# Antibody design against an HMA domain-containing protein

The antibody Fv covered one helix of the target, an HMA domain-containing protein, along with the neighbouring loops, a strand edge and the end of a second helix.

Target: MKRTYEIKGMTCNGCRGHVEDTLLNVAGVADVSVDLKNTAATVESQFEVPLENLQKALENNGGQYKIQPKNKVGQT

Starting design: VH: QVQLVETGGGLVQPGGSLRLSCEASEITLNDLLMTWVRQAPGKGLEWVSLIYVGGAKSLSDSLKGRFTVSRDNSKNTMNLEMNSLRAGDTAVYYCARSDYFRWSALAVWGQGTTVTVSS VL: AIQLTQSPSSLSASVGDRVTITCQATHDDIYSLNWYQQKPGKAPKLLIYDTSKLHTGVPSRFSGSGFGTTFTFTISSLQPEDIATYFCHQRLKRRDIFGPGTKVEIK

In silico complex, binder last:
């Protein structure tokens, strides 16, 4: 399955790579595509990956990135 | 303290096969990104492969087709299957892992296991 | 090709000298860089991560900085135990990329 999320705080090419590497290291995540222009990440998974797990991974890796469903602006 | 231990090194003839294993301690961190790096005698560090927690993997272009990386989460191990070995594969093979607080830095390294490919 | 270069390839300095090593990326998709120390016969040891942050237990004489595609590693006052080869490293596009290393010796 594929799901697209908005990533707040992603402002540079290196940030893209860091977010990609972090999300790839979440259980159940098979692939990640990060779009800096649209501040979005598309996550491919074999099973449902809770949003909380993706957010926790971003927090644990020292970033100030916030992940939310693509259509829910302002949600933390 | 987290430690990594490599096993499976040894002397092998050209064309032979070998399987390296890397076991990680401290189970609560065993689902981190793991990496194989090798170093030929007198040479620098050469990346071999990596495997992410979710099973995504990458292998050095020069080694694909001969080497395969895998993970067994039930045993908390990473394995490197090496086939069609040749003299150029002689090296110390290290496993290493990222600390998820450290921006992909390889914070923990094993002691290495020596692979020697010689007649 | 995406690669990291290091200069110098080797150096010799006196105890107490300031030592500087440069790592240069050939690409502009670089965010941060890591530095490792490797003593003969030993596994590499992480010294600096995220360009400038010291790994736990690393002496403060070690430092790192960077801007653009150029990254600098410095030993402010070289000690005898700092004889080693130093490597820069980045993960990019799901690959670990290492510089060729810089050997540091005492005169």
């Amino acid at each position: 399955m594929k799901r697209t999320y908005e990533i707040k705080g992603m402002t540079c090419n290196g940030c893209r790579g860091h977010v990609e590497d972090t999300l790839l290291n979440v259980a159940g995540v098979a692939d990640v595509s990060v779009d800096l222009k649209n501040t979005a990440a598309t996550v491919e998974s074999q099973f449902e990956v809770p949003l909380e797990n993706l957010q926790k991974a971003l927090e644990n890796n020292g970033g100030q990135y916030k992940i939310q469903p693509k259509n829910k602006v302002g949600q933390t | 303290q987290v430690q990594l231990v490599e096993t499976g090194g040894g002397l092998v003839q050209p064309g032979g096969s070998l399987r390296l294993s890397c076991e990680a301690s401290e189970i609560t961190l065993n689902d981190l990104l793991m990496t194989w790096v090798r170093q030929a005698p007198g040479k620098g560090l050469e990346w071999v492969s990596l495997i992410y927690v979710g099973g995504a993997k990458s292998l050095s272009d020069s080694l694909k087709g001969r080497f395969t990386v895998s993970r067994d989460n039930s045993k908390n191990t990473m394995n490197l299957e090496m086939n069609s070995l040749r003299a150029g594969d002689t090296a110390v093979y290290y496993c290493a892992r990222s600390d998820y607080f450290r921006w992909s830095a390889l914070a923990v390294w094993g002691q290495g296991t020596t692979v020697t490919v010689s007649s | 090709a995406i690669q990291l270069t290091q200069s110098p390839s080797s150096l010799s300095a006196s105890v107490g000298d300031r030592v500087t090593i440069t790592c240069q990326a050939t690409h502009d998709d670089i965010y941060s860089l890591n530095w490792y120390q490797q003593k003969p016969g030993k596994a590499p040891k992480l010294l600096i991560y995220d360009t400038s942050k010291l790994h736990t237990g690393v002496p403060s004489r070690f430092s790192g900085s960077g801007f653009g595609t150029t990254f600098t590693f410095t030993i402010s006052s070289l000690q005898p135990e700092d004889i080693a080869t130093y490597f820069c490293h980045q993960r990019l596009k799901r690959r670990d990329i290492f510089g060729p290393g810089t050997k540091v010796e005492i005169k």

Numbering is sequential along each chain. The covered helix presented target His18, Glu20, Asp21, Leu24 and Asn25, and the strand presented target Asp31. Each mutant was made from the best design so far, called the template. All structures and binding effects here came from a prediction model, and none was measured.

## 1. Heavy-chain 32, 52 and 102

Heavy-chain Leu32→Arg, Tyr52→Phe and Arg102→Lys left predicted binding about the same, and the template stayed. Phe52 lacked the hydroxyl that had hydrogen-bonded to target Asp21, but still packed against target Asp21, Leu24 and Asn25. The ring apparently sufficed here. The other two positions lost only marginal contacts.

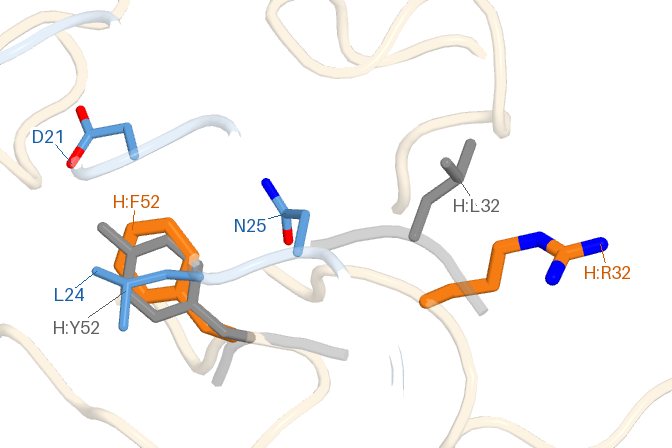
Heavy-chain Tyr52→Phe and Leu32→Arg near target Asp21, Leu24 and Asn25, with old side chains gray, new ones orange and target residues blue. In every panel, a dashed line is a polar contact in that particular model; the text goes by what most predictions agree on, which may be fewer bonds.

## 2. Heavy-chain 53 and 102, light-chain 96

With heavy-chain Val53→Phe and Arg102→Pro and light-chain Asp96→Gln, the modelled interaction got stronger, and this mutant became the template. Phe53 kept the backbone hydrogen bond to target Asn25 but lost valine's packing on target Asn25 and Ala27. Neither Pro102 nor Gln96 made steady contact.

The pose shifted, however. Heavy-chain Leu32 settled against target Asn25, while light-chain Tyr31 packed on target Gly17 and hydrogen-bonded to target Glu20. Light-chain Arg94 lost its bonds to target Glu20 and Val32. The benefit may have come from this reseating, though no single replacement could be credited.

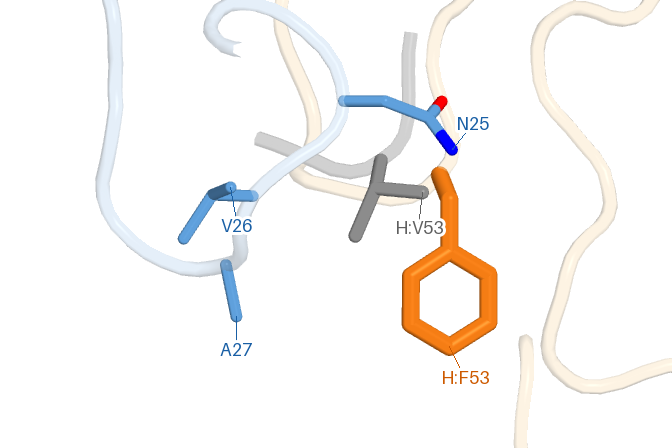
Heavy-chain Val53→Phe beside target Asn25, Val26 and Ala27.

## 3. Heavy-chain 31, light-chain 31 and 91

Heavy-chain Asp31→Leu with light-chain Tyr31→Trp and Arg91→Tyr was predicted to bind far worse. Trp31 still lay against target Gly17 and Glu20 but lost the hydrogen bond to Glu20. Tyr91 offered target Asp21 a neutral hydrogen bond and packing in place of a salt bridge, and Leu31 lost a backbone hydrogen bond to target Asn25. Poorer polar pairing with the helix was a plausible cause.

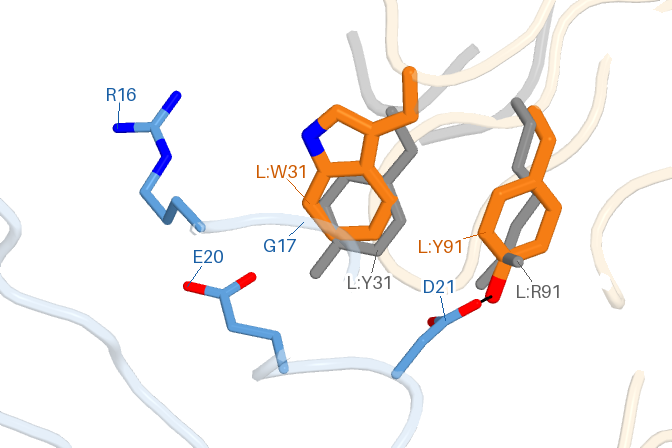
Light-chain Tyr31→Trp and Arg91→Tyr near target Gly17, Glu20 and Asp21.

## 4. Heavy-chain 52, 53 and 100

Predicted binding was weaker after heavy-chain Tyr52→Leu, Phe53→Val and Tyr100→Thr. Leu52 only grazed the target, giving up tyrosine's packing and its hydrogen bond to target Asp21. Thr100 no longer reached target Asn60 and Asn61. Val53 regained its packing on target Asn25 and Ala27, but this apparently could not offset the shortened side chains.

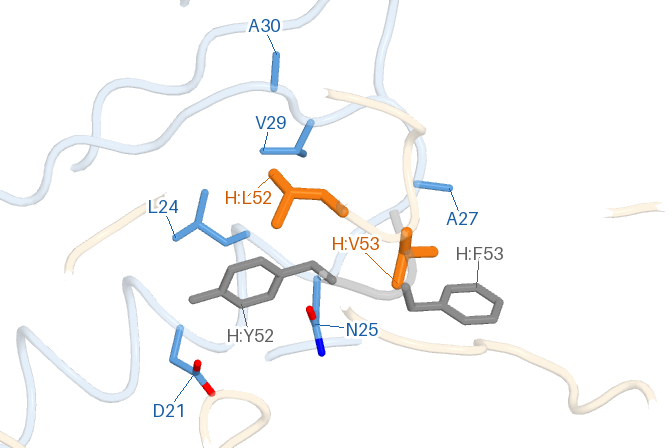
Heavy-chain Tyr52→Leu and Phe53→Val near target Asp21, Leu24, Asn25 and Ala27.

## 5. Light-chain 31, 91 and 94

The mutant carrying light-chain Tyr31→Phe, Arg91→Ile and Arg94→Tyr was less likely to bind, by the model. Phe31 could not hydrogen-bond to target Glu20 and lay against target Gly14 instead. The salt bridges from position 91 to target Asp21 and from position 94 to target Asp31 both disappeared. Tyr94 did pack on target Leu24 and hydrogen-bond to target Asp31, but neutral groups probably suited this acidic surface less well.

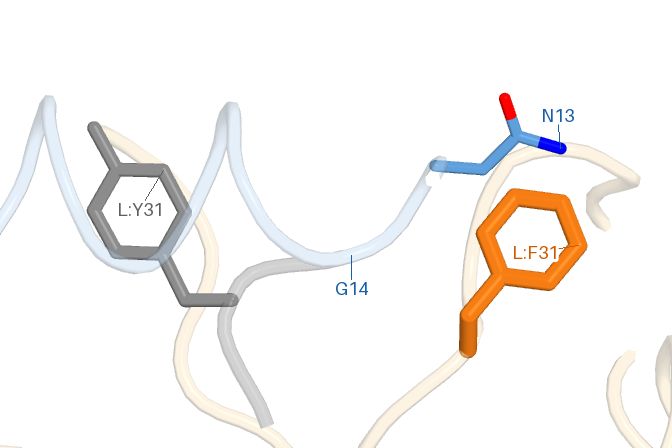
Light-chain Tyr31→Phe near target Asn13 and Gly14, with the old binder overlaid on the new pose.

## 6. Heavy-chain 54 and 56, light-chain 91

Heavy-chain Gly54→Arg and Ala56→Phe with light-chain Arg91→Asn were expected to reduce affinity greatly. The model could not place this mutant reliably, so its contacts were unknown. In the template, Gly54 had made a backbone-to-backbone hydrogen bond with target Asn25, and Ala56 had skimmed target Leu24. Bulky side chains may have crowded this close approach, while Asn91 lacked the charge to pair with target Asp21.

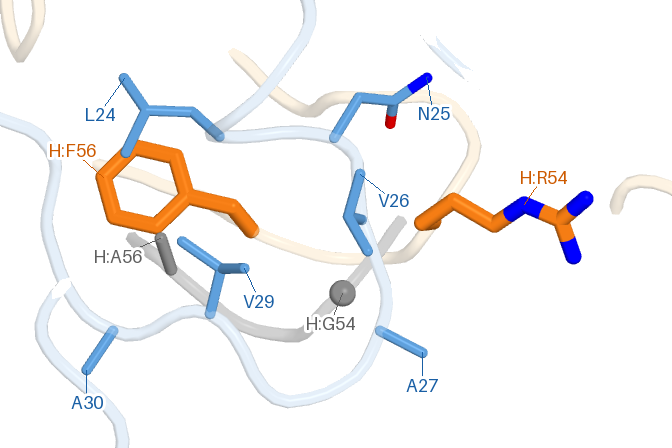
Heavy-chain Gly54→Arg and Ala56→Phe with target Leu24, Asn25, Val29 and Ala30.

## 7. Heavy-chain 52, 53 and 101

Heavy-chain Tyr52→Gly, Phe53→Val and Phe101→Trp made the modelled interaction much weaker. Unlike the marginal Phe101, Trp101 packed on target His18 and Asn61 and hydrogen-bonded to target Thr22. Val53 again packed on target Asn25 and Ala27. But Gly52 made no steady contact, and light-chain Lys93 lost its bonds to target Asp31 and Val32. These losses seemingly outweighed the additions.

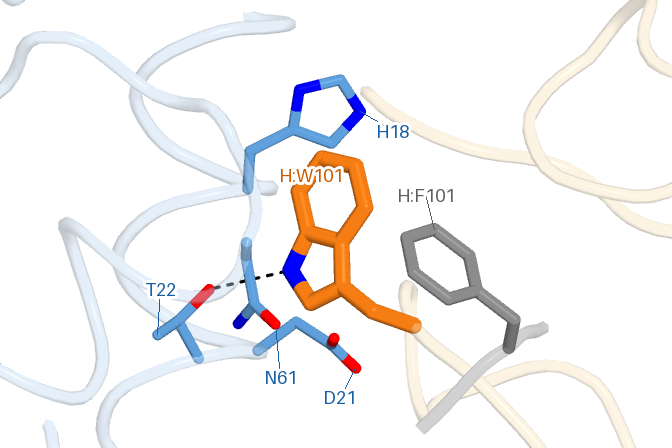
Heavy-chain Phe101→Trp near target His18, Thr22 and Asn61, with the old binder overlaid on the new pose.

## 8. Heavy-chain 54 and 100, light-chain 93

With heavy-chain Gly54→Ile and Tyr100→Gln and light-chain Lys93→Tyr, the model rated binding far less likely and found no dependable pose. Lys93 had formed a salt bridge with target Asp31 and a hydrogen bond to the target Val32 backbone, and Tyr100 had rested on target Asn60 and Asn61. Losing the charge, losing the ring or crowding target Asn25 with a branched side chain could each have contributed.

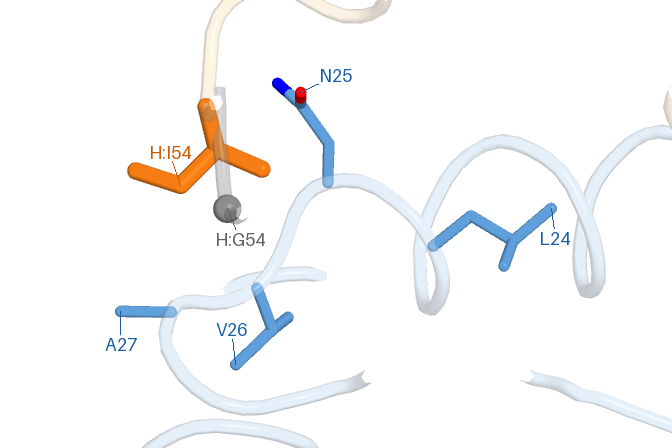
Heavy-chain Gly54→Ile with target Leu24, Asn25, Val26 and Ala27.

## 9. Heavy-chain 101, light-chain 29 and 31

Heavy-chain Phe101→Arg with light-chain Asp29→Trp and Tyr31→Asp was predicted to bind worse. Trp29 gave up a salt bridge to target Arg16 for a glancing contact, and Arg101 found no steady partner. Light-chain Asp31 lost all of tyrosine's contacts with target Gly17, Glu20 and Asp21. A short, negative side chain was probably a poor match for those two carboxylates.

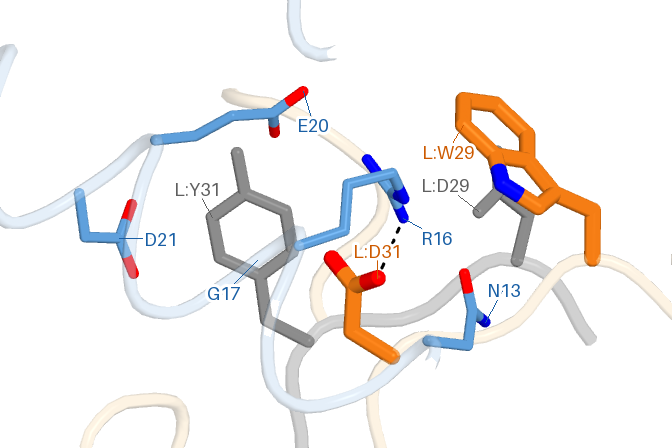
Light-chain Tyr31→Asp and Asp29→Trp near target Arg16, Gly17, Glu20 and Asp21.

## 10. Heavy-chain 99 and 101, light-chain 91

Heavy-chain Asp99→Ile and Phe101→Gly with light-chain Arg91→Lys were expected to enhance affinity, and this mutant became the template. Lys91 preserved the salt bridge to target Asp21 and also packed against it. Ile99 and Gly101 made no steady contact, but heavy-chain Tyr100 between them now packed on target Thr22 and hydrogen-bonded to target Asn25. Its altered neighbours may have let the loop settle differently, though the three replacements were never separated.

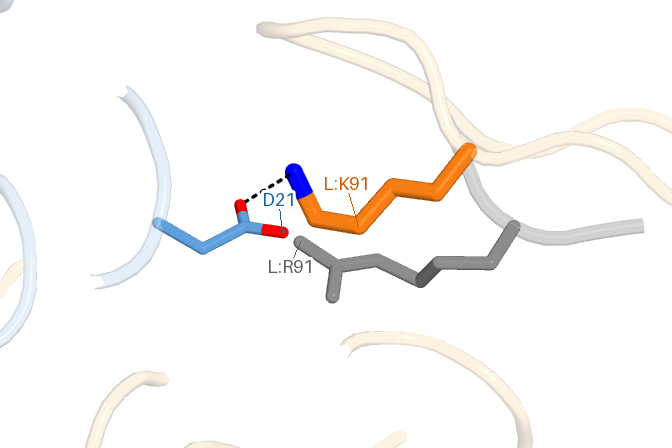
Light-chain Arg91→Lys beside target Asp21.

## 11. Heavy-chain 29 and 33, light-chain 50

After heavy-chain Leu29→Phe and Leu33→Tyr and light-chain Asp50→Glu, predicted binding was weaker. Glu50 kept the hydrogen bond to target His18, and neither new ring made steady contact. Elsewhere, light-chain Tyr31 and Lys93 stopped packing on target Glu20. The contacts at the replaced positions did not explain the decline.

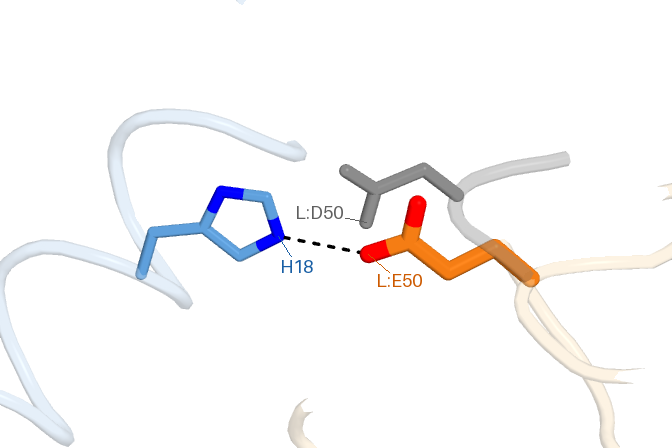
Light-chain Asp50→Glu beside target His18.

## 12. Heavy-chain 52 and 56, light-chain 94

The modelled interaction got much weaker with heavy-chain Tyr52→Phe and Ala56→Gly and light-chain Arg94→Thr. Phe52 again kept its packing without the hydrogen bond to target Asp21, and Gly56 lost only slight contacts. Thr94 could not form arginine's salt bridge with target Asp31. Since mutant 1 had tolerated Phe52, that lost bridge was a likely contributor, although the templates differed.

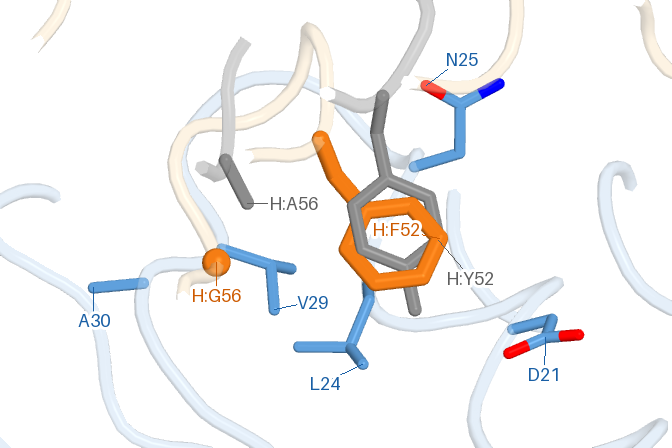
Heavy-chain Tyr52→Phe and Ala56→Gly near target Asp21, Leu24, Asn25 and Val29.

## 13. Heavy-chain 32, light-chain 32 and 50

Heavy-chain Leu32→Ala with light-chain Ser32→Ala and Asp50→Glu was far less likely to bind, by the model. Leucine had packed on target Asp21 and Asn25, whereas alanine only brushed Asn25. Light-chain position 32 lost faint contacts, and this time Glu50 missed target His18. The pose shifted, and heavy-chain Gly54 and Tyr100 lost their hydrogen bonds to target Asn25, suggesting that Leu32 helped seat this template.

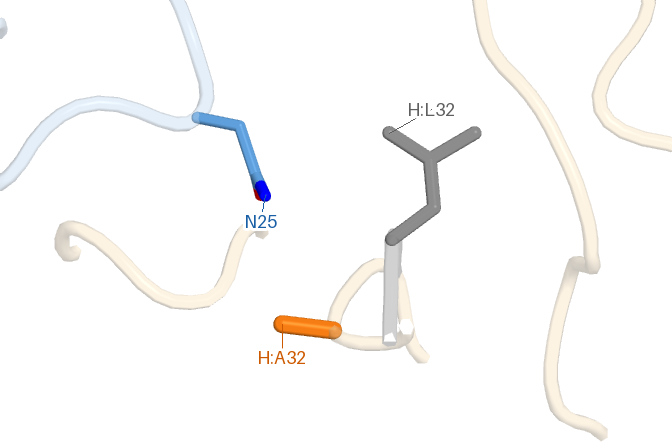
Heavy-chain Leu32→Ala near target Asn25, with the old binder overlaid on the new pose.

## 14. Heavy-chain 53 and 54, light-chain 50

Heavy-chain Phe53→Leu and Gly54→Ser with light-chain Asp50→Leu gave much weaker predicted binding. Leu53 retained the backbone hydrogen bond to target Asn25. Ser54 lost glycine's bond to that residue, packing on it and bonding to the target Leu24 backbone instead. Nonpolar Leu50 could not hydrogen-bond to target His18, and light-chain Tyr31 let go of target Glu20. Disruption at both ends of the helix probably added up.

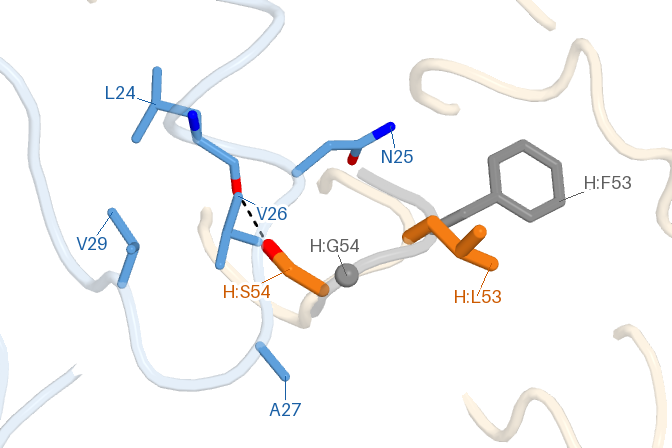
Heavy-chain Gly54→Ser and Phe53→Leu near target Leu24, Asn25 and Ala27.

## 15. Light-chain 30, 91 and 94

The mutant with light-chain Ile30→Pro, Lys91→Tyr and Arg94→Met was predicted to bind far worse. Position 30 remained peripheral. Tyr91 only skimmed the helix and Met94 packed on target Leu24 and Asp31, but both salt bridges were gone. Light-chain Lys93 also lost its bridge to target Asp31. As in mutant 5, packing seemed a poor substitute for positive charge.

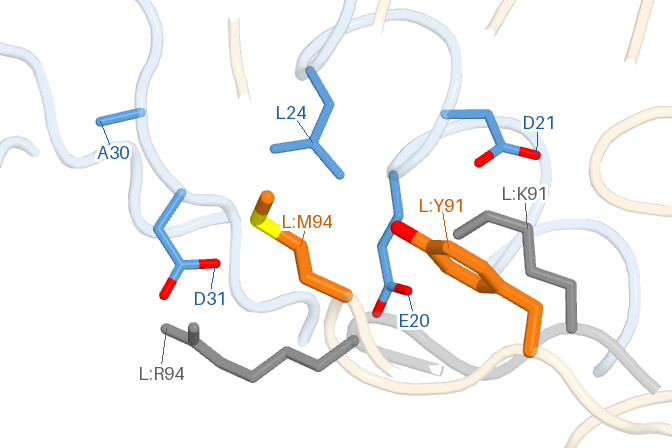
Light-chain Arg94→Met and Lys91→Tyr near target Glu20, Asp21, Leu24 and Asp31.

## 16. Heavy-chain 32, 33 and 104

Heavy-chain Leu32→Phe, Leu33→Arg and Ser104→Gly were expected to reduce affinity sharply. Phe32 kept the packing on target Asp21 and Asn25, Gly104 lost a faint contact, and Arg33 added a salt bridge to target Asp21. However, heavy-chain Tyr100 lost its hold on target Thr22 and Asn25. The larger side chains may have displaced it, at a cost the extra bridge did not repay.

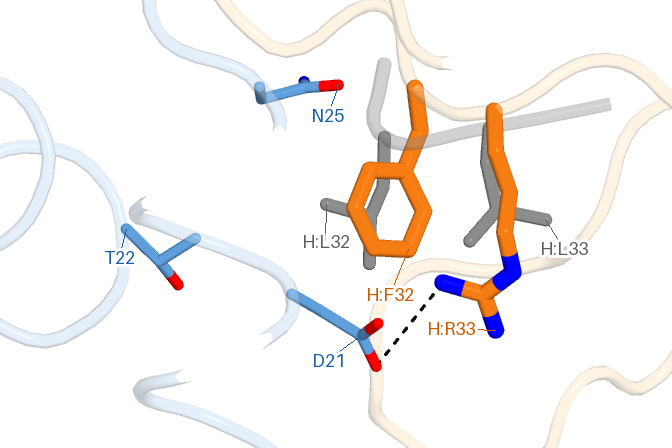
Heavy-chain Leu32→Phe and Leu33→Arg near target Asp21, Thr22 and Asn25.

## The resulting design

Mutant 10 was the best overall, with a confidently modelled interface and much stronger predicted binding than the start. It carried heavy-chain Val53→Phe, Asp99→Ile, Phe101→Gly and Arg102→Pro, and light-chain Arg91→Lys and Asp96→Gln.

Final design: VH: QVQLVETGGGLVQPGGSLRLSCEASEITLNDLLMTWVRQAPGKGLEWVSLIYFGGAKSLSDSLKGRFTVSRDNSKNTMNLEMNSLRAGDTAVYYCARSIYGPWSALAVWGQGTTVTVSS VL: AIQLTQSPSSLSASVGDRVTITCQATHDDIYSLNWYQQKPGKAPKLLIYDTSKLHTGVPSRFSGSGFGTTFTFTISSLQPEDIATYFCHQKLKRRQIFGPGTKVEIK

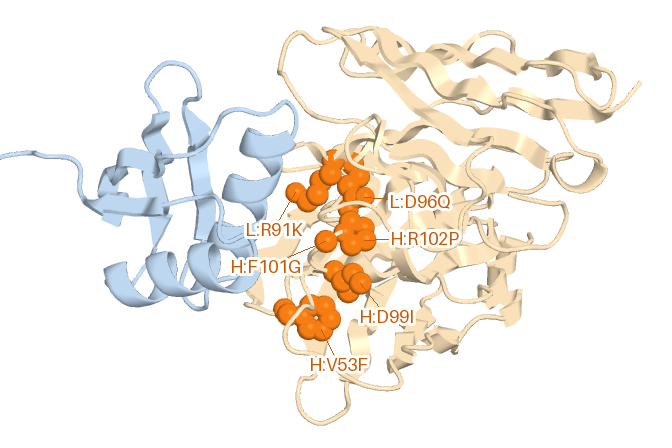
The whole final complex, with the target pale blue, the binder pale orange and side chains that differ from the start as orange spheres.

## What this target wants from a binder

Because replacements came in groups, these preferences are inferences. The predictions favored positive side chains facing the target's acids: lysine or arginine at light-chain 91 for target Asp21, and light-chain Lys93 and Arg94 for target Asp31. They also favored light-chain Tyr31, which both packed on and hydrogen-bonded to target Glu20, and light-chain Asp50 facing target His18, alongside heavy-chain Trp103.

Around target Asn25, the model preferred close backbone contact from heavy-chain 31, 53 and 54, with glycine at 54. The favored heavy-chain packing came from a mid-sized Leu32, an aromatic ring at 52 over target Asp21, Leu24 and Asn25, and Tyr100 reaching target Thr22, Asn25 and Asn61.

The predictions argued against neutralizing the basic light-chain positions, shrinking the contacting tyrosines or enlarging heavy-chain Gly54. New contacts, even a salt bridge, did not ensure better predicted binding when existing ones were lost.